Student: The target is thiamine-phosphate pyrophosphorylase from Chitinophaga.

Target sequence: MRHIAITMLLIITHPEHVPNETQLWQQLLHAGADAILLRKPQWPPENYAQVLEQTDPVCYSKIMIAGHWELYQHFGLMGVHLSGQQQEQTDEQLIAEYRRQGCRTSTGIHNVAALPLAGNAWDYLLLSPVFDSISKPGYKAQIPPGFKLQKNDCNAKVLALGGVDSTNAAQAKQMGFDGLALLGSIWQTPATAVQQLQHIKSIWNDPML

Starting antibody Fv: VH: QVQLQESGPGLVKPSETLSLTCTVSGFSVRGNILHWVRQAPGKGLEWLGVIWPRGRTKYNTPFTSRLTISVDTSKNQFSLKLSSVTAADTAVYYCARQKGMSLRHWGQGTLVTVSS VL: EIVLTQSPDFQSVTPKEKVTITCRASQSVSKWLHWYQQKPDQSPKLLIKHASTLLSGIPSRFSGSGSGTDFTLTINSLEAEDAATYYCQQSYAFMYTFGQGTKLEIK

Predicted structure:
């Protein structure tokens, strides 16, 4: 009997406000998402604090936040996501201290060649774009045909991001990703977000893969 | 509505353990971020520590070896134990509930005197 | 540790006057500074959160401003019931700290 690999299903928030999104976050976590990445690039920290205040505190341990280290600490969140620029500007000793205190860390990468350079600093690496984006014509995935993810000495979980939906989740698993980071497929139609997550999860967990 | 109420002995002997309970109503201790703060007579406010919904704690540096904060979800209470007390621990003790980034709801406070 | 220094420590004030209390942080606390009012024999009461956000039910004569290291609490027309001790508090970093307090009395 095969050992079932532990999967990471990460939901990235819509960059702009979505009505009742904090209630939907809880529903997505209940339906099988492993974590929410709270990322609102244009928001000041006060808006992040306000939305976290509106969120049921039992969800905090499954929320990653994009930047805003003080909010991670104050709310007792799961961890912190750093952009490529933020990771370049962040003291490596500070990241190590955060991880020693239990902070989960993540960042984005755009090239598999970055995997060996990431070392052991990150719990999660979001590789994007893996699939072509309909909303950004000409923004092409640079993943060659027949691609297989080679992690070598990298201990991070590598998540497929970019164009991921029910039509290509099986392909992402066959490529060797440790899980998925979902954005457009969830937030294109918030009313069906839970159903979309459950559908993608059933495809990912199909034993015939 | 939301209420917090401290209870415990008002007099504690030196070297013993101070033990306080905060009973809450209008919310559940499960799923809330909860704090203890004290105020020595005639002095300012001093933050003691916090407990998060999953039971993680953080204590102010002078108290890390003596302070324990815990939650009893079945009684909807959380508690403070401070060991090896001295007269310097005489204070009014407050429990408080965090909302957002601030301490929104406070108990009435209870005076604890450390004296022989 | 982030030290909060309030000024003044004490002020005797005539009703209807404008009162200003300052809080200076030893390092930046962003907007994560809060103001509490404490009347004699009462628990602290949150007045202003996030430097400038007035809590529901607090009179509009109270306002707050500032960011980073320098913060101000203003009472725009003092009333007798405003006689109290005022504390600033930061939640930017553990350990959370309070200012030493500013006591206002009525002349």
């Amino acid at each position: 009997m095969r050992h079932i690999a532990i999967t990471m299903l990460l939901i990235i928030t819509h960059p702009e406000h979505v009505p009742n999104e904090t209630q939907l976050w809880q529903q997505l976590l209940h339906a099988g998402a492993d974590a929410i990445l709270l990322r609102k690039p244009q928001w000041p920290p006060e808006n992040y604090a306000q939305v976290l205040e509106q969120t049921d505190p039992v969800c905090y341990s499954k929320i990653m936040i994009a930047g805003h280290w003080e909010l991670y600490q104050h709310f007792g969140l799961m961890g912190v996501h750093l952009s490529g620029q933020q990771q370049e500007q962040t003291d490596e000793q500070l990241i190590a201290e955060y991880r020693r205190q239990g902070c989960r860390t993540s960042t984005g990468i755009h090239n598999v060649a970055a995997l060996p350079l990431a070392g052991n600093a990150w719990d999660y690496l979001l590789l994007s774009p893996v699939f072509d984006s309909i909303s950004k014509p000409g923004y092409k995935a640079q993943i060659p045909p027949g691609f297989k993810l080679q992690k070598n000495d990298c201990n991070a979980k590598v998540l497929a991001l970019g164009g991921v939906d029910s039509t290509n989740a099986a392909q992402a698993k066959q490529m060797g990703f440790d899980g998925l980071a979902l954005l457009g497929s969830i937030w294109q139609t918030p009313a069906t977000a839970v159903q979309q997550l459950q559908h993608i999860k059933s495809i990912w967990n199909d034993p015939m893969l | 509505q939301v209420q917090l109420q401290e209870s415990g002995p008002g007099l504690v002997k030196p070297s013993e353990t101070l033990s306080l309970t905060c009973t809450v109503s209008g919310f559940s201790v499960r799923g809330n971020i909860l704090h203890w703060v004290r105020q020595a007579p005639g002095k300012g406010l001093e933050w003691l520590g916090v407990i998060w919904p999953r039971g993680r704690t953080k204590y102010n540096t002078p108290f890390t070896s003596r302070l324990t904060i815990s939650v009893d979800t079945s009684k909807n209470q959380f508690s403070l134990k401070l060991s090896s007390v001295t007269a310097a621990d005489t204070a009014v003790y407050y429990c408080a509930r965090q909302k957002g980034m601030s301490l929104r709801h406070w108990g009435q406070g209870t005076l604890v005197t450390v004296s022989s | 540790e982030i030290v909060l220094t309030q000024s003044p420590d004490f002020q005797s004030v005539t009703p209807k006057e404008k009162v200003t209390i300052t809080c200076r942080a030893s390092q930046s606390v962003s907007k994560w500074l809060h103001w509490y009012q404490q009347k004699p024999d009462q628990s602290p009461k949150l007045l202003i959160k996030h430097a400038s956000t007035l809590l529901s039910g607090i009179p509009s004569r109270f306002s707050g401003s500032g960011s980073g290291t320098d913060f101000t609490l203003t009472i725009n027309s003092l009333e007798a019931e405003d006689a109290a001790t005022y504390y600033c508090q930061q939640s930017y970093a553990f350990m959370y700290t309070f200012g030493q307090g500013t006591k206002l009395e009525i002349k």

All structures and outcomes here are computed predictions, not measurements.

Determine whether binding rises after G to S at position H:31, numbering sequentially along the heavy (H:) and light (L:) chains and leaving target residues unprefixed.

Tutor: Yes, predicted binding rises sharply, and this variant becomes the current lead. In CDR-H1, glycine grazes the target's P57 and V58, while serine also reaches D56. Its hydroxyl may suit that acidic neighbour, though such faint contacts hardly explain so large a gain.

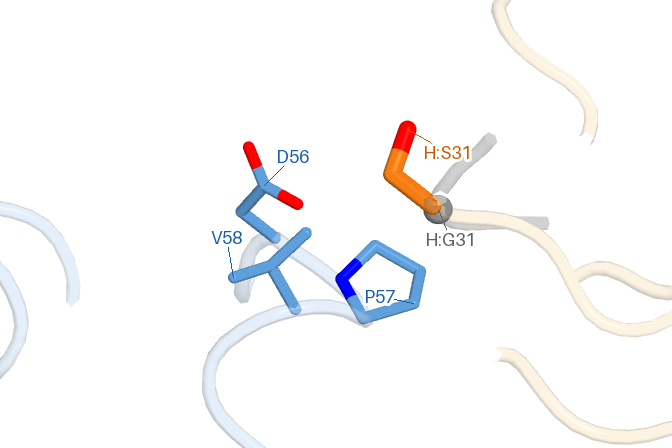
G to S at position H:31, with the old side chain gray, the new one orange, and target residues D56, P57 and V58 blue. Dashes in these pictures mark polar contacts in a single prediction; the text follows the consensus of the predictions, so the two can differ.

Student: What's the binding outcome of W to R at position L:32?

Tutor: A large predicted reduction. This CDR-L1 tryptophan lies against the helical residues P45, E46, A49, E70 and L71, and hydrogen-bonds to E70. Arginine yields no reliable pose despite the nearby glutamates, suggesting that charge cannot replace the broad ring.

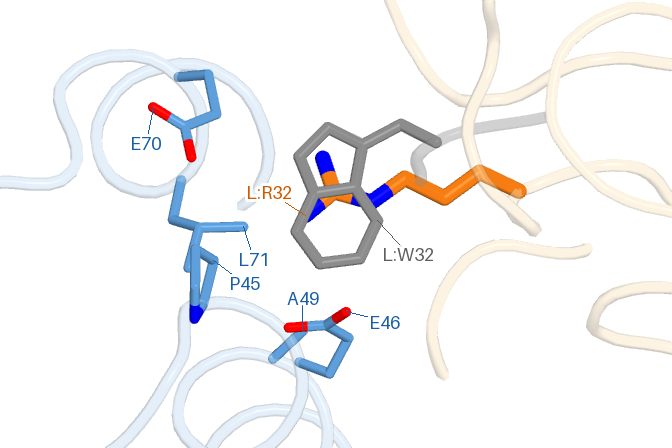
W to R at position L:32, near P45, E46, A49, E70 and L71.

Student: Does S to L at position L:91 strengthen binding?

Tutor: No, modelled binding gets much weaker. The CDR-L3 serine hydrogen-bonds to target H74 through its backbone. Leucine could in principle keep that bond, but the complex becomes uncertain, perhaps because the larger side chain lacks room.

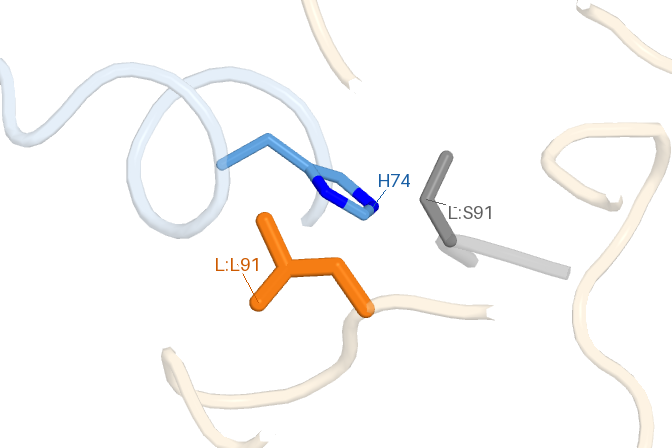
S to L at position L:91, near target H74.

Student: How does W to S at position L:32 look for binding?

Tutor: Poor; predicted binding deteriorates greatly, with no dependable placement on the target. Serine is presumably too small to cover the surface that tryptophan spans between P45 and L71.

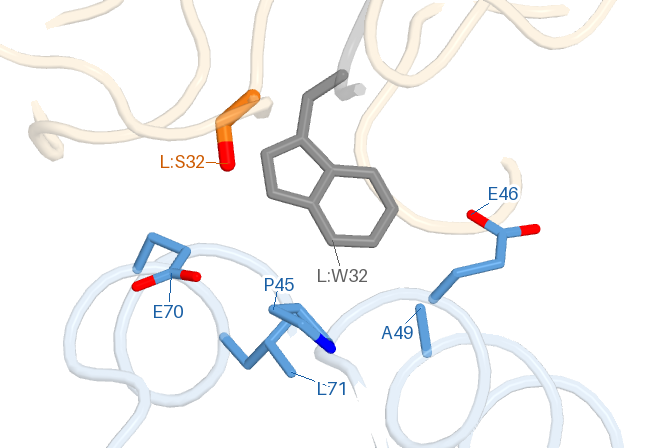
W to S at position L:32, near P45, E46, A49, E70 and L71.

Student: Is Y to P at position L:96 expected to increase affinity?

Tutor: Yes, an increase is expected, and the swap joins the current lead. The CDR-L3 tyrosine rests against target H74 and hydrogen-bonds to it, whereas proline has no lasting target contact. The contacts don't explain the gain; proline might favor a useful loop shape.

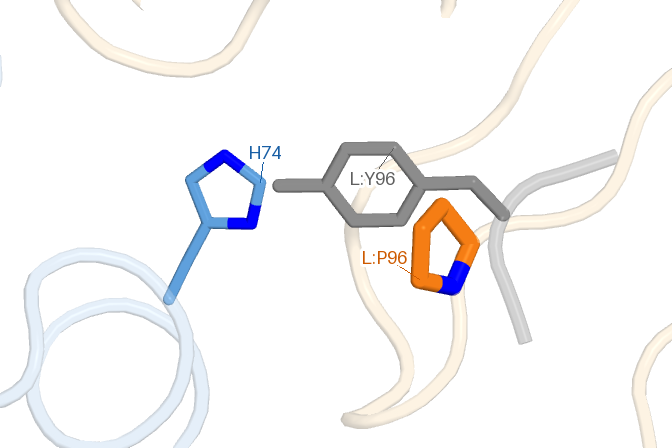
Y to P at position L:96, near target H74.

Student: Determine whether binding rises after P to Y at position H:53.

Tutor: No, it is predicted to fall, so proline stays. In CDR-H2, tyrosine keeps proline's contact with P57, adds Y60, and hydrogen-bonds to the backbones of S61 and G76. However, H:I33 loses its packing against Y60, which may cost more than the additions repay.

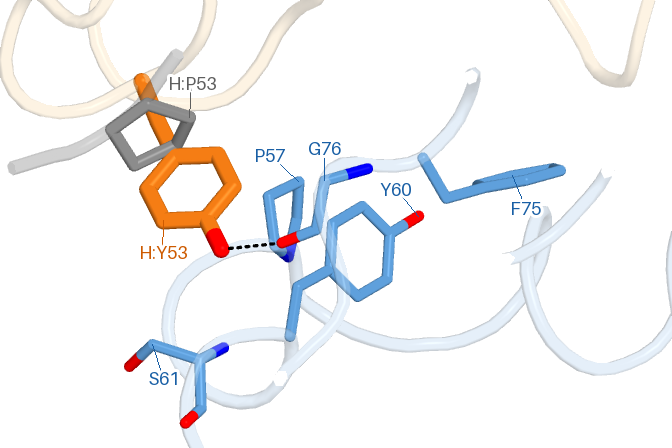
P to Y at position H:53, near P57, Y60, S61, F75 and G76.

Student: What's the outcome of W to I at position L:32 with A to T at position L:93?

Tutor: A steep reduction in predicted binding, with no trustworthy pose. The variant loses tryptophan's ring and its capacity to bond with E70, and enlarges a CDR-L3 alanine that brushes Q73. The earlier L:32 swaps make the missing tryptophan a plausible cause, but threonine's share is unknown.

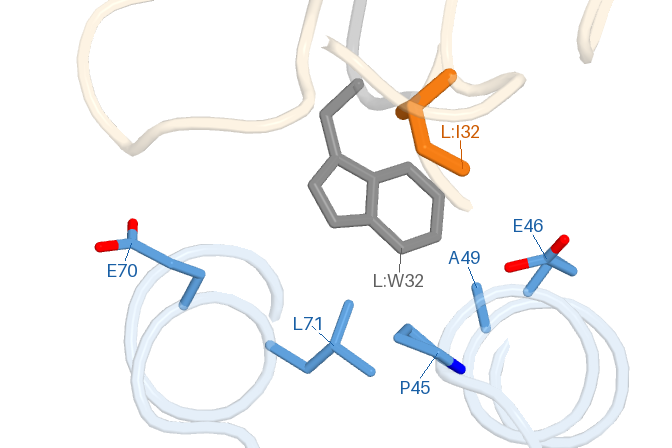
W to I at position L:32, near P45, E46, A49, E70 and L71.

Student: Does W to Q at position H:52 strengthen binding?

Tutor: No, computed binding stays about the same, and the current lead stands. The CDR-H2 tryptophan hydrogen-bonds to the backbone of target H74 and leans on G76. Glutamine bonds to the backbones of Q73 and H74. Meanwhile, L:F94 gains packing against H74 and H:I33 loses Y60, so the changes may cancel.

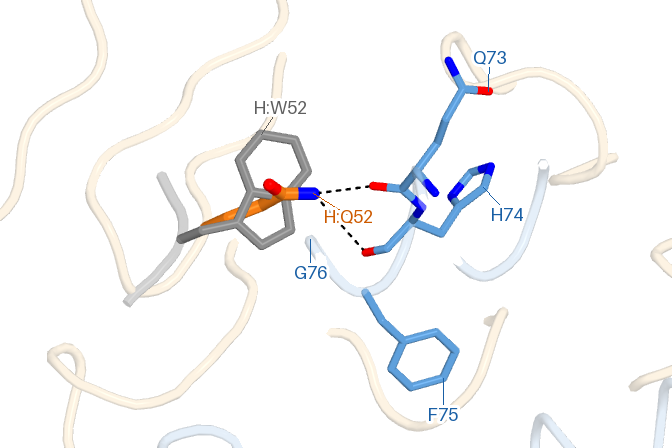
W to Q at position H:52, near target Q73 through G76.

Student: How does W to T at position H:52 with K to H at position L:49 look?

Tutor: Poor; modelled binding deteriorates severely. Threonine only skims target H74, and histidine gives up the framework lysine's salt bridge to E53. H:I33 also loses Y60, and H:Q98 its bond to the H74 backbone. New contacts from H:S31 to P57 and L:H50 to E46 apparently cannot compensate. Neither swap can be blamed alone.

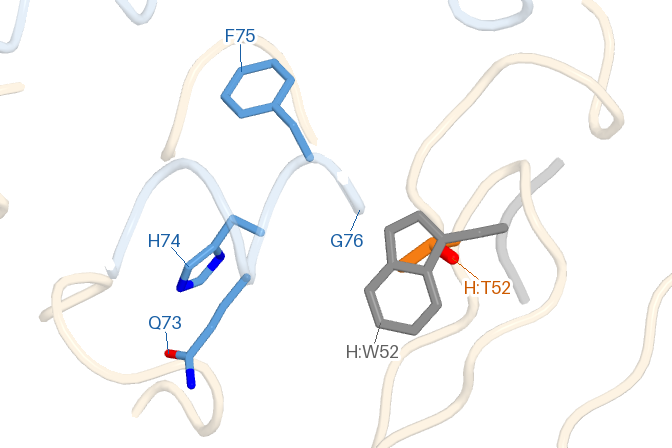
W to T at position H:52, near target Q73 through G76.

Student: Is K to R at position L:49 with Y to Q at position L:92 expected to increase affinity?

Tutor: Yes, an increase is expected, and both enter the current lead. Arginine preserves the salt bridge to E53. In CDR-L3, tyrosine's packing against E70 gives way to glutamine's glancing contacts with E70 and H74. Arginine may meet the glutamate more comfortably, but these contacts don't reveal which swap helps.

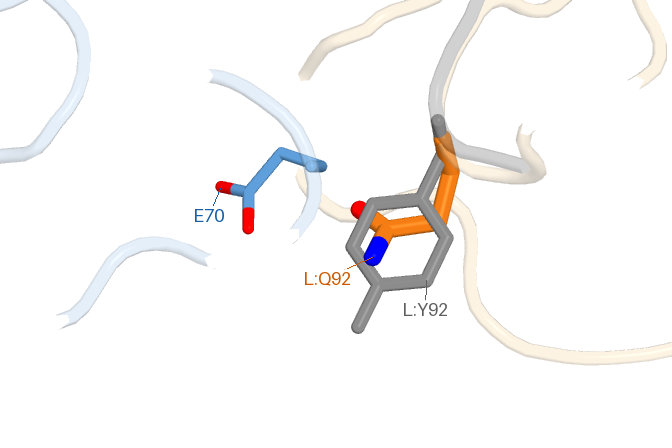
Y to Q at position L:92, near E70.

Student: Determine whether binding rises after K to S at position L:31.

Tutor: No, predicted binding stays flat, so lysine remains. This CDR-L1 position trades packing against E46 for a hydrogen bond to it, seemingly an even exchange. A positive charge appears dispensable here.

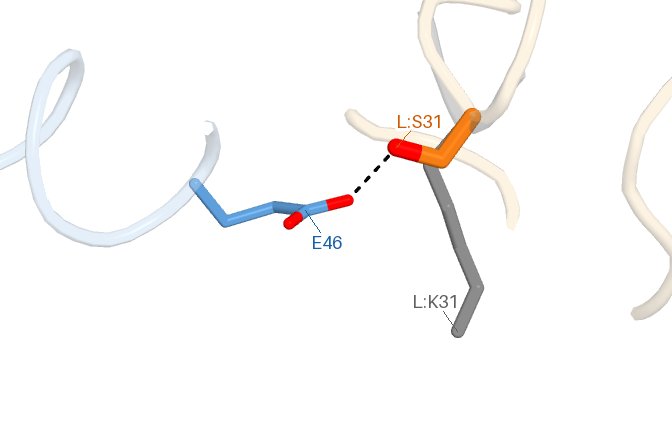
K to S at position L:31, near E46.

Student: What's the outcome of N to A at position H:32 with R to D at position H:54?

Tutor: An improvement in predicted binding, and both carry forward. In CDR-H1, alanine grazes P57 as asparagine does. The CDR-H2 arginine hydrogen-bonds to S61 but sits near the positive K62; aspartate rests against S61 and plausibly relieves that repulsion. H:S31 now hydrogen-bonds to D56, while H:R56 settles against G76 and bonds to its backbone. The credit belongs to the pair.

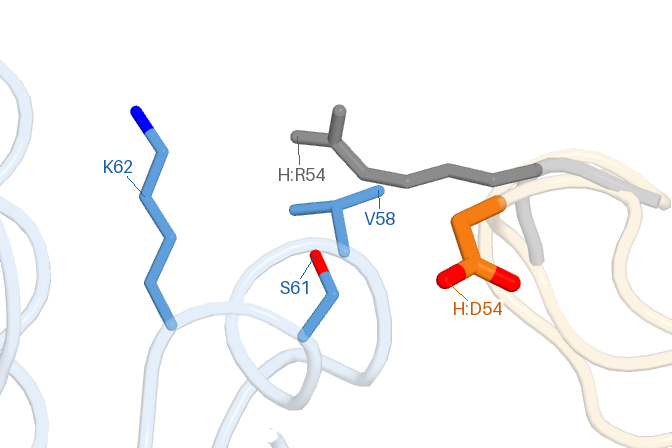
R to D at position H:54, near V58, S61 and K62.

Student: Does R to K at position H:56 with K to Q at position H:99 strengthen binding?

Tutor: No, modelled binding stays about the same, and neither is kept. Lysine in CDR-H2 loses arginine's packing and hydrogen bond at G76, merely brushing G76 and L77. Glutamine in CDR-H3 retains packing against E53 and adds a hydrogen bond, possibly offsetting that loss.

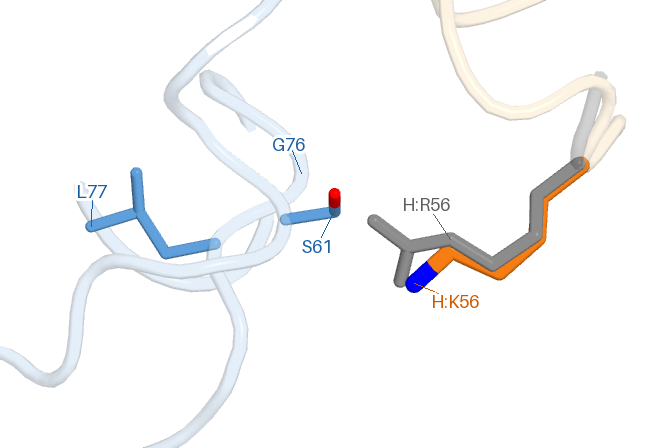
R to K at position H:56, near S61, G76 and L77.

Student: How does R to N at position H:56 with G to H at position H:100 look?

Tutor: Poor; predicted binding drops heavily, and no convincing complex emerges. Asparagine may be too short to hold G76 as arginine does. Histidine may crowd the spot where the CDR-H3 glycine lightly meets E53 and F75. Their effects cannot be separated.

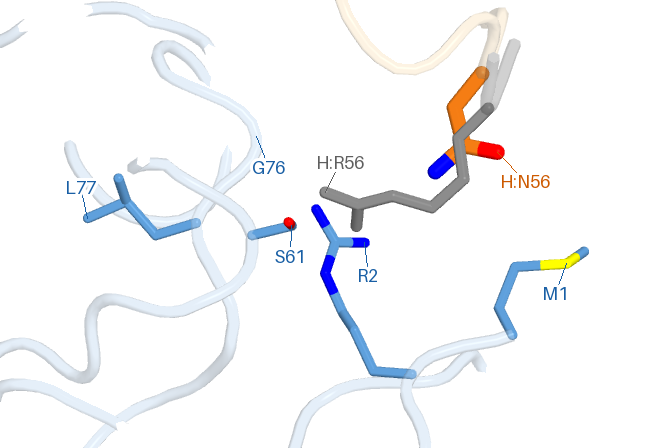
R to N at position H:56, near M1, R2, S61, G76 and L77.

Student: Is Q to D at position H:98 expected to increase affinity?

Tutor: No; a large decrease is expected. The CDR-H3 glutamine hydrogen-bonds to the backbone of target H74, while the shorter, charged aspartate touches that histidine and bonds to its side chain. L:S91 and L:A93 lose their backbone bonds to H74, and H:D54 loses its packing against S61. Aspartate seems to disrupt a network shared by both chains.

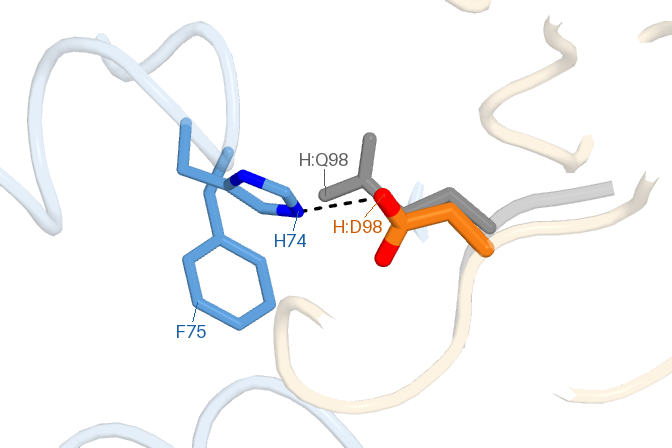
Q to D at position H:98, near target H74 and F75.

Student: Which design comes out best overall?

Tutor: The current lead, predicted to bind far better than the start. It carries the swapped residues H:S31, H:A32, H:D54, L:R49, L:Q92 and L:P96.

Its sequence: VH: QVQLQESGPGLVKPSETLSLTCTVSGFSVRSAILHWVRQAPGKGLEWLGVIWPDGRTKYNTPFTSRLTISVDTSKNQFSLKLSSVTAADTAVYYCARQKGMSLRHWGQGTLVTVSS VL: EIVLTQSPDFQSVTPKEKVTITCRASQSVSKWLHWYQQKPDQSPKLLIRHASTLLSGIPSRFSGSGSGTDFTLTINSLEAEDAATYYCQQSQAFMPTFGQGTKLEIK

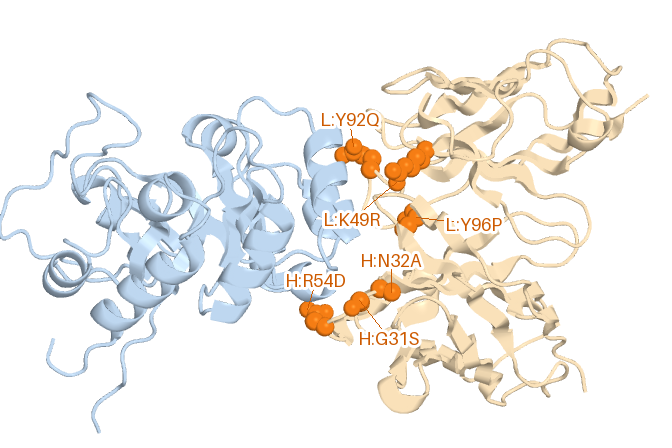
The whole final complex, with the target pale blue, the binder pale orange, and side chains that differ from the start as orange spheres.

Student: What does this target want from a binder?

Tutor: The predictions favor broad nonpolar cover on its helices: tryptophan at L:32 across P45, A49 and L71, methionine at H:101 against L71, H74 and F75, and isoleucine at H:33 against Y60 and F75. Around target H74, they favor hydrogen bonds from glutamine at H:98, tryptophan or glutamine at H:52, and the backbones of L:S91 and L:A93.

They also favor serine at H:31 beside D56 and proline at L:96. Arginine at L:49 facing E53 and aspartate at H:54 near K62 look suitable, though each is supported only as part of a pair.

They argue against replacing L:W32, putting leucine's bulk at L:91, placing aspartate at H:98, or adding a tyrosine at H:53 at the expense of neighbouring packing.